Single substitutions in a nanobody against an Algoriphagus TonB family protein

The target is a TonB family C-terminal domain-containing protein from Algoriphagus, of which the sequence shown may be one domain. Its site comprises a methionine-rich helix, the loop that follows it, and neighbouring strands that carry both nonpolar and basic side chains.

Target sequence: MKTNAKPIIMTTLMMFMIFFMNVQEGTAQTQEVHQEVDVMPQPPGGMSGLMAFMSENLKYPEQAKEKGVEGVVIVSFVVQKDGSISNPEILRGIGAGCDEEAIRVVKAFPSWTPGEKDGEKVNTQIQLPVKYML

Starting nanobody (VHH) sequence: QWQLVESGGGLVQAGGSLRLSCTASGFTFSEYIMGWYRQTAGNEREWVAFILPGGQAWYADSVKGRFTISRDNAKNTVYLQMNSLKPEDTAVYYCATTDLRLRVGRRPRDYWGQGTPVTVSS

The two are predicted to dock like this:
């Protein structure tokens, strides 16, 4: 009997094929992040502006001051191709609130000029050392 | 105790190349941003290039595409490869540590070398 079973199966297969195609196209939401680029992202005011921003905004946590904690925190973040900052994370921490403070300051960055590779603006990973010294 | 010793400067004709070296001692070199600065007579030192511990580097607009900063953390050494030199690059070149300090902390321990003179003749 060539009735309702074949049309149902064909309709189901078309829906699955369309569904699979849409799921595969979802990879367009994934953005490549570059560690090496032709032109590095620029903070506002250049490296001098970055140093001034850190000096004005980074706070020594009270716990770290009380315990005499010093050292270097390495914070990773991404300068997006639109200049926005994303994905801050600690690669090397020293604790006592210093790691969280470094993240807070990175999240407070104004927009940067994005990096470039092959003439195109790209997402670029930065690994920034933050020094705590009493 | 902290020391930075530059070398590699000299006299070179326009269009030529030089490689500066800076060897550090007395601190944990691998934890610091290292930089090159230069100074002409009567002017403040200007930054030329910075390099992060992980090797990412920034350059002043005037040297982009001509200069390359690099570091060898195992040798406690930072380099500046200077290509396509111009008379305007004539200066004393200084190696320095640079760190991102807390506003309320003690004065940073930025250390400077003695400098290495570079003269680019036309």

Residues are numbered sequentially along each chain, not by an antibody scheme. However plausible they appear, the structures and binding effects described here are computed and have not been measured.

In the starting model, nanobody CDR1 places Glu31 against target Arg92, while Gln56 and Trp58 of CDR2 rest on target Met40 and Ile126. In CDR3, Leu100 lies against target Met51 and Leu128, and Leu102 meets the target loop from Leu58 to Tyr60. Each candidate makes one nanobody substitution in the reference, meaning the best design so far, and is compared with it.

The first candidate, Val104Tyr in CDR3, is predicted to bind worse than the starting design. Valine only grazes target Tyr60, whereas the larger tyrosine reaches target Lys65. The added contact brings no benefit, and the contacts alone do not explain the decline.

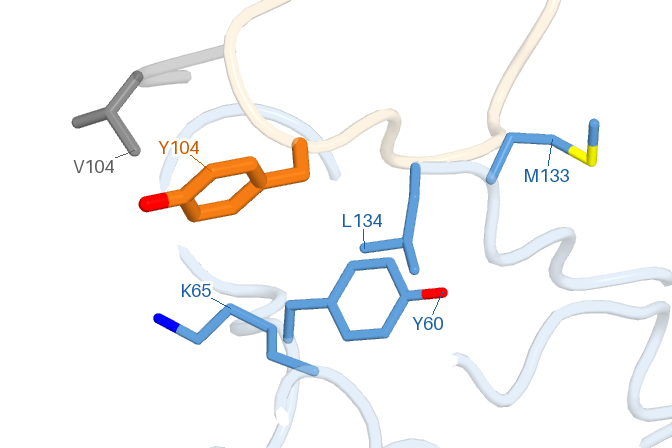
Val104Tyr near target Tyr60, Lys65, Met133 and Leu134, with the old binder laid onto the new pose; close-ups show the old side chain gray, the new one orange and target residues blue. The close-ups each come from a single predicted structure, whose polar contacts are dashed; the text follows the consensus of the predictions, so the two can differ.

Gly54Leu, in CDR2, is expected to enhance affinity. Glycine has no side chain and makes no consistent contact, while leucine lies against Gln127 on a target strand. Glutamine has methylene groups below its polar tip, and covering these may account for the gain. This candidate becomes the reference.

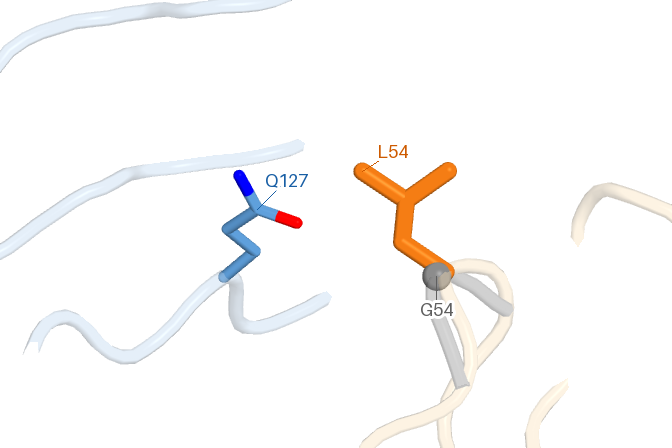
Gly54Leu beside target Gln127.

With Ala57Ile, also in CDR2, predicted binding is greatly reduced. Alanine makes only glancing contact with target Met40, and the isoleucine variant cannot be placed reliably on the target. A bulky, branched residue might disturb the flanking nanobody residues Gln56 and Trp58, although there is no dependable structure to confirm this. Ala57 is kept.

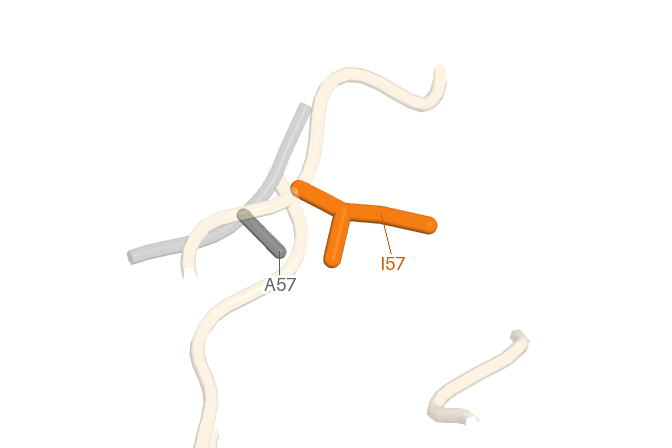
Ala57Ile, with no target residue near enough to be drawn.

The modelled interaction gets weaker with Val104Thr. In the current reference, valine rests against target Tyr60 and forms a main-chain hydrogen bond with target Met133. Threonine touches both residues but lacks that bond. Since it resembles valine in shape, the hydroxyl that replaces a methyl group may suit these largely nonpolar neighbours less well or shift the backbone. Valine stays.

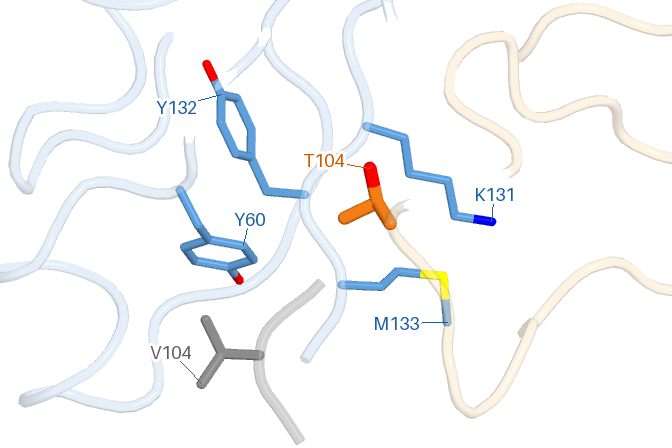
Val104Thr with target Tyr60, Lys131, Tyr132 and Met133, the old binder overlaid on the new pose.

Leu100Arg, in CDR3, is predicted to bind more weakly. Leucine sits among target Met51, Met54 and Leu128, with its backbone hydrogen bonded to that of target Lys131. Arginine holds no stable contact, probably because its charged group is costly to bury in this hydrophobic patch. New contacts from nanobody Val104 to target Lys59 and from nanobody Arg106 to target Leu134 do not compensate, and Leu100 is retained.

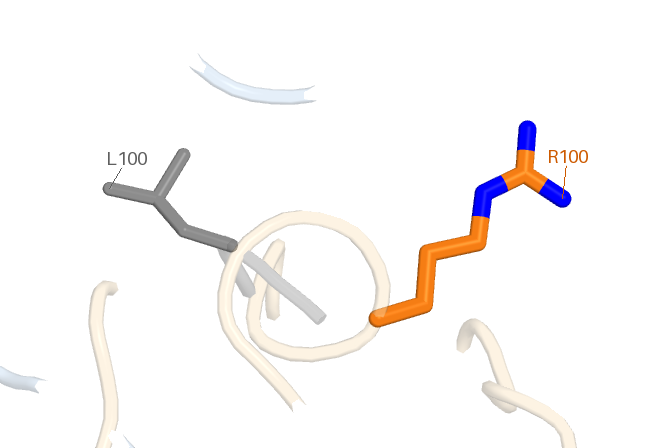
Leu100Arg, with the old binder overlaid on the new pose and no target residue within drawing range.

In CDR1, Glu31Ala is expected to reduce affinity sharply. Glutamate lies against target Val72 and Arg92 and forms a salt bridge with the latter. Alanine removes both the charge and most of the side chain, and no reliable bound arrangement emerges. Either loss could be responsible, and the substitution is discarded.

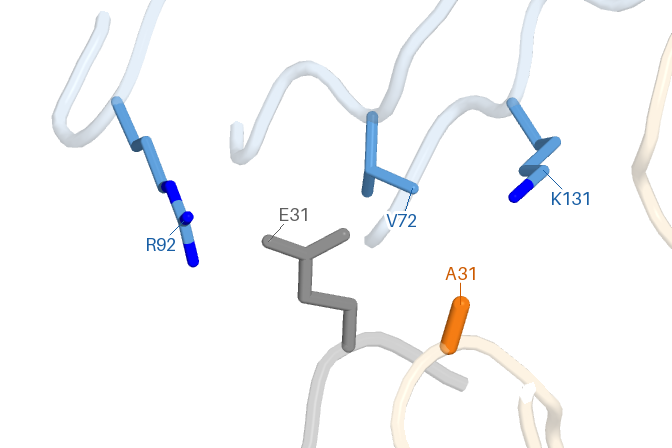
Glu31Ala with target Val72, Arg92 and Lys131.

The Glu31Lys candidate is predicted to bind far worse than the reference, and its position on the target is uncertain. Lysine is long enough in principle to reach target Val72, but it would bring a positive charge toward target Arg92 in place of the salt bridge. Length alone therefore seems insufficient, and glutamate is kept.

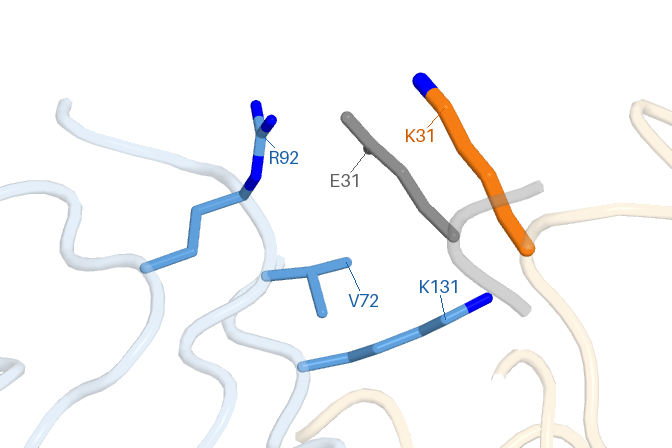
Glu31Lys alongside target Val72, Arg92 and Lys131.

For Arg107Leu in CDR3, predicted binding is reduced. Arginine only brushes target Met133 and Leu134, and leucine makes no lasting contact, although nanobody Glu31 gains a salt bridge to target Lys131. These contacts do not readily explain the result; an exposed position may simply favor a polar residue. The reference keeps Arg107.

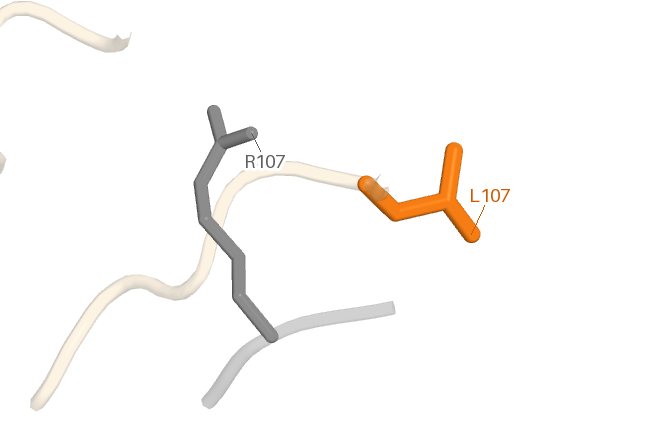
Arg107Leu, with the old binder superimposed on the new pose and no target residue close enough to show.

With Glu31Arg, the modelled interaction gets much weaker. No trustworthy pose replaces the one in which glutamate meets target Val72 and Arg92. Alanine, lysine and arginine all lack the negative charge and all fare badly, which suggests that this basic part of the target calls for an acidic partner. Glu31 remains.

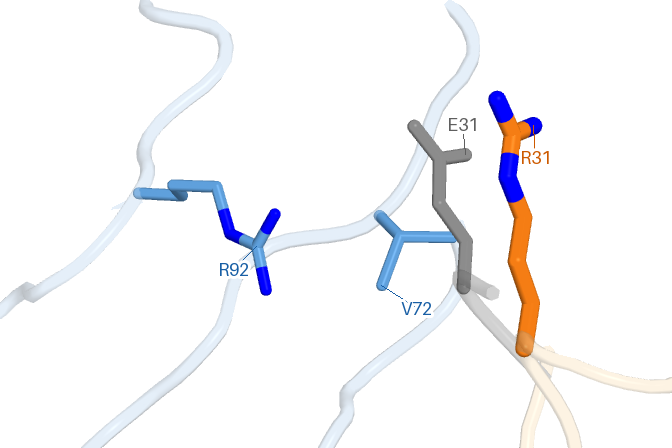
Glu31Arg with target Val72 and Arg92.

Leu102Pro, in CDR3, is predicted to bind much more tightly. Leucine contacts target Leu58, Lys59 and Tyr60 and shares a backbone hydrogen bond with target Lys131. Proline, which has no amide hydrogen, gives up that bond but keeps the packing and adds target Tyr132. Elsewhere, nanobody Glu31 gains a salt bridge to target Lys131, nanobody Arg101 meets target Met133, and nanobody Arg103 forms a backbone hydrogen bond with target Ser55, while nanobody Trp58 leaves target Met47. The ring restricts backbone rotation and may hold CDR3 in a shape that fits the site. This candidate, carrying Leu54 and Pro102, is the new reference.

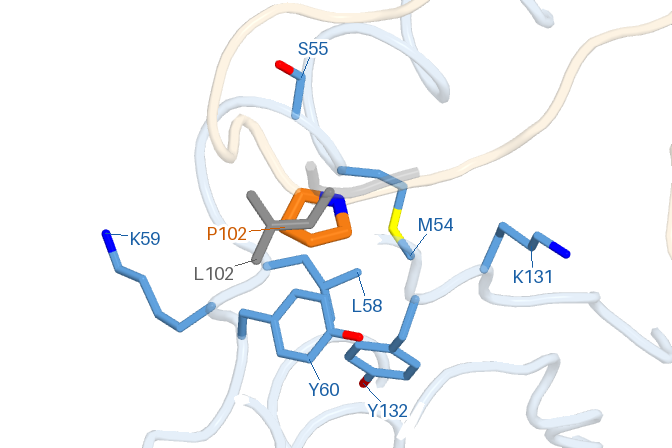
Leu102Pro among target Met54, Ser55, Leu58, Lys59, Tyr60, Lys131 and Tyr132.

When Leu52Phe is introduced in CDR2, predicted binding is improved. Leucine touches target Pro129, whereas phenylalanine also reaches target Met47 and Leu128. The broad aromatic ring plausibly fills more of the hydrophobic space between helix and strand. Nanobody Trp58 regains target Met47, and nanobody Arg107 forms a salt bridge with target Glu70 and takes over from Arg101 against target Met133. Phe52 is carried forward in the reference.

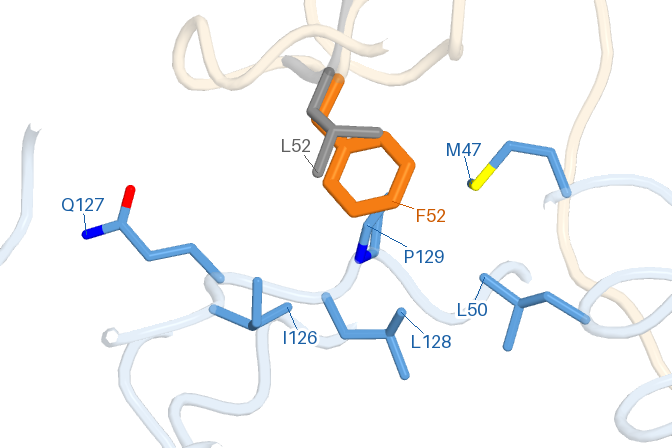
Leu52Phe with target Met47, Leu50 and Ile126 to Pro129.

Val104Lys leaves predicted binding essentially unchanged. The valine contact with target Tyr60 disappears, and lysine lies near the like-charged target Lys65. Nanobody Leu100 gains target Pro129, but the nanobody loses the Tyr32 hydrogen bond to target Lys131, the Pro102 contact with target Lys59 and the Arg107 salt bridge. The contacts do not explain why lysine is tolerated when tyrosine and threonine, in earlier references, are not. Val104 is retained.

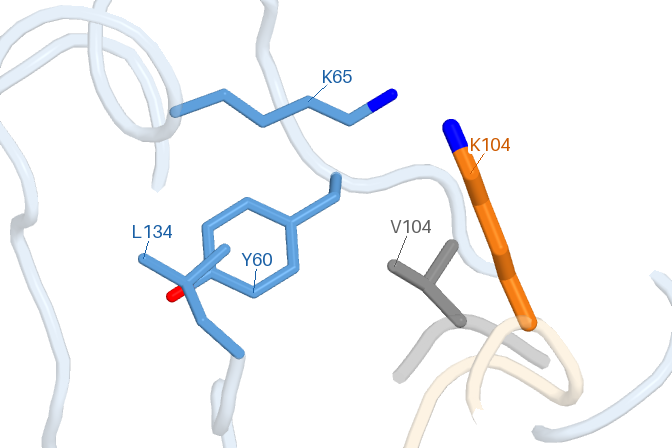
Val104Lys near target Tyr60, Lys65 and Leu134.

The CDR3 substitution Arg103Lys is expected to have little effect on affinity. Both side chains form a salt bridge with Glu56 on the target helix, so the shared positive charge is probably sufficient. Lysine also makes a backbone hydrogen bond with target Ser55, while nanobody Val104 loses touch with target Tyr60. The reference is unaltered.

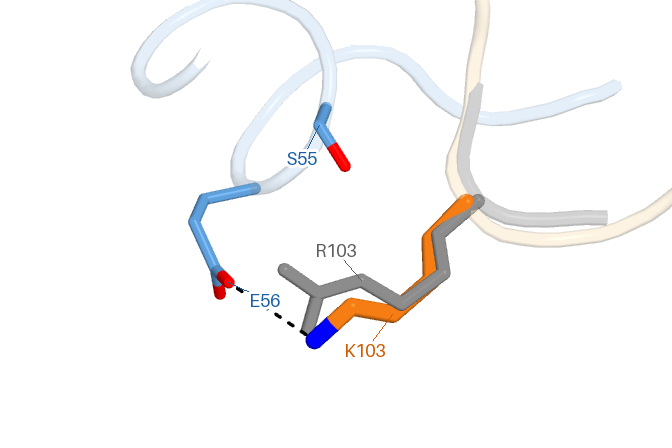
Arg103Lys beside target Ser55 and Glu56.

Arg101Gly, in the same loop, is predicted to bind about as well as the reference. Arginine lies along target Lys131, whereas glycine scarcely reaches target Leu58 and Lys131. Nanobody Val104 gains target Leu134, but the hydrogen bonds from nanobody Tyr32 and Leu100 to target Lys131 are lost, as is the Arg107 salt bridge. The Arg101 side chain thus appears dispensable, though with no gain from removing it, it stays.

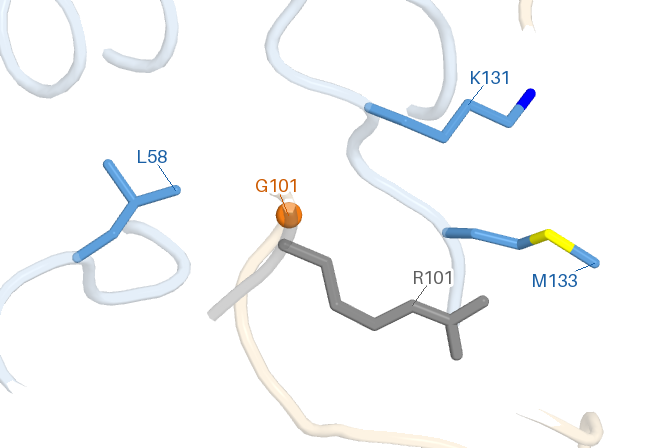
Arg101Gly with target Leu58, Lys131 and Met133.

With Leu100Met, the modelled interaction is of similar strength. Like leucine, methionine nestles against target Leu50, Met51, Met54 and Leu128 and keeps the backbone hydrogen bond to target Lys131, although nanobody Tyr32 loses its own bond to that residue. Set beside the arginine result, this suggests that the patch needs a nonpolar side chain of about this size. Leucine is kept.

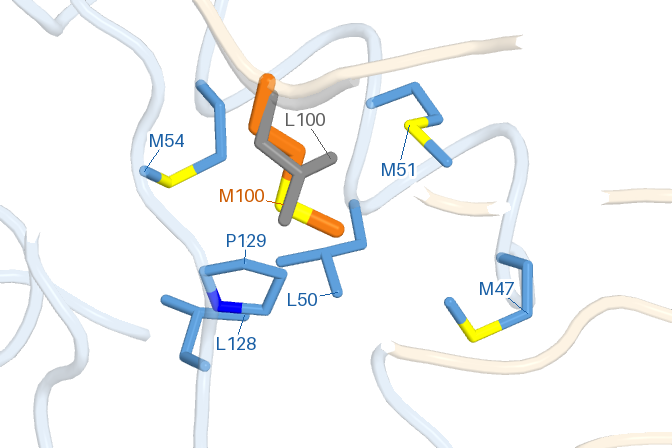
Leu100Met among target Met47, Leu50, Met51, Met54, Leu128 and Pro129.

Arg101Leu is expected to reduce affinity. Leucine touches target Lys131 as arginine does, but the surrounding contacts change. Nanobody Leu100 loses target Leu50, nanobody Pro102 loses target Tyr60 and the Arg107 salt bridge breaks, while nanobody Arg106 engages target Met133 and Leu134. Because glycine is tolerated here, a leucine-induced shift of the loop is a likelier cause than loss of charge. The substitution is not adopted.

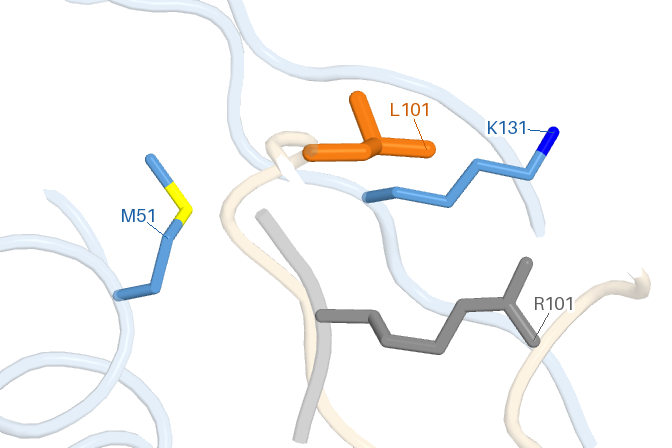
Arg101Leu with target Met51 and Lys131, the old binder overlaid on the new pose.

Pro102Phe is predicted to bind far more weakly. Proline sits against target Leu58, Lys59, Tyr60 and Tyr132, but phenylalanine moves to target Leu50, Met54, Leu128 and Pro129, largely the patch that nanobody Leu100 occupies in the reference. Target Lys131 loses its hydrogen bonds to nanobody Tyr32 and Leu100 and its contact with nanobody Asp99. New contacts from nanobody Gln56 and Arg106 to target Gln127 and Leu134, respectively, do not offset this. As leucine also fares much worse than proline, a compact, constrained residue seems to matter more here than hydrophobic bulk. Pro102 stays.

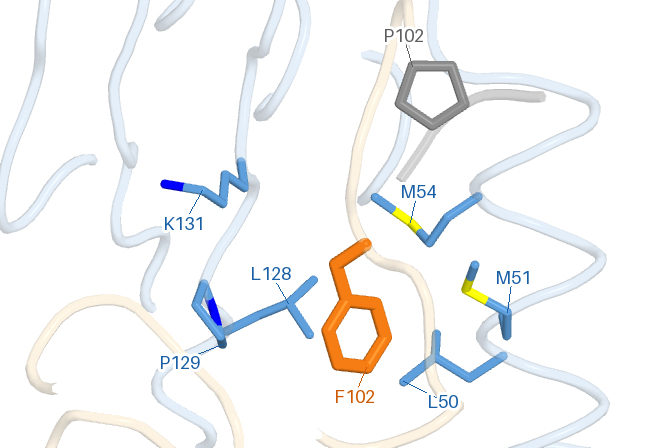
Pro102Phe with target Leu50, Met51, Met54, Leu128, Pro129 and Lys131, the old binder overlaid on the new pose.

The best design overall combines Leu52Phe, Gly54Leu and Leu102Pro. It is predicted to bind far better than the starting nanobody, and its interface is modelled with confidence.

Final sequence: QWQLVESGGGLVQAGGSLRLSCTASGFTFSEYIMGWYRQTAGNEREWVAFIFPLGQAWYADSVKGRFTISRDNAKNTVYLQMNSLKPEDTAVYYCATTDLRPRVGRRPRDYWGQGTPVTVSS

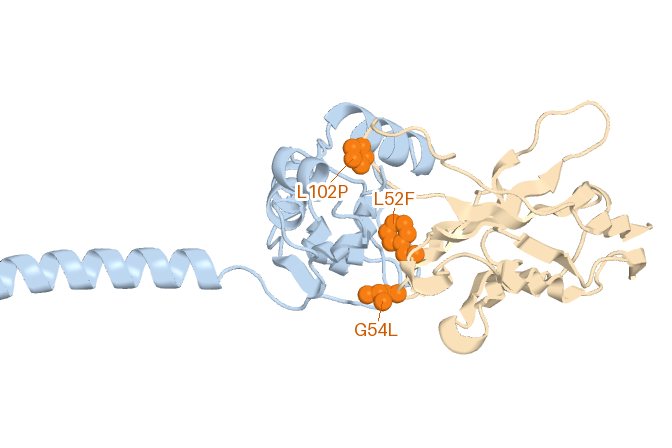
The whole final complex, with the target pale blue, the nanobody pale orange and the side chains that differ from the start as orange spheres.

The predictions favor a binder that covers the nonpolar surface between the target's helix and strand. On the nanobody, this means phenylalanine at position 52 against target Met47, Leu128 and Pro129, leucine at 54 over target Gln127, leucine or methionine at 100 in the patch around target Met51, and proline at 102 against target Leu58 to Tyr60 and Tyr132. They also favor complementary charges, above all glutamate at 31 near target Arg92 and Lys131, with arginine or lysine at 103 facing target Glu56 and arginine in preference to leucine at 107. Nanobody Gln56 and Trp58 supply packing and hydrogen bonds to the target backbone, but alternatives there are untested.

The nanobody changes most strongly disfavored by the predictions are alanine or a positive charge at 31, isoleucine in place of the small Ala57, and a large hydrophobic residue in place of Pro102. Arginine at 100, leucine at 101, and tyrosine or threonine at 104 carry smaller predicted penalties. Added hydrophobic bulk is expected to help only where it reaches the target without displacing the neighbouring residues that already carry the interface.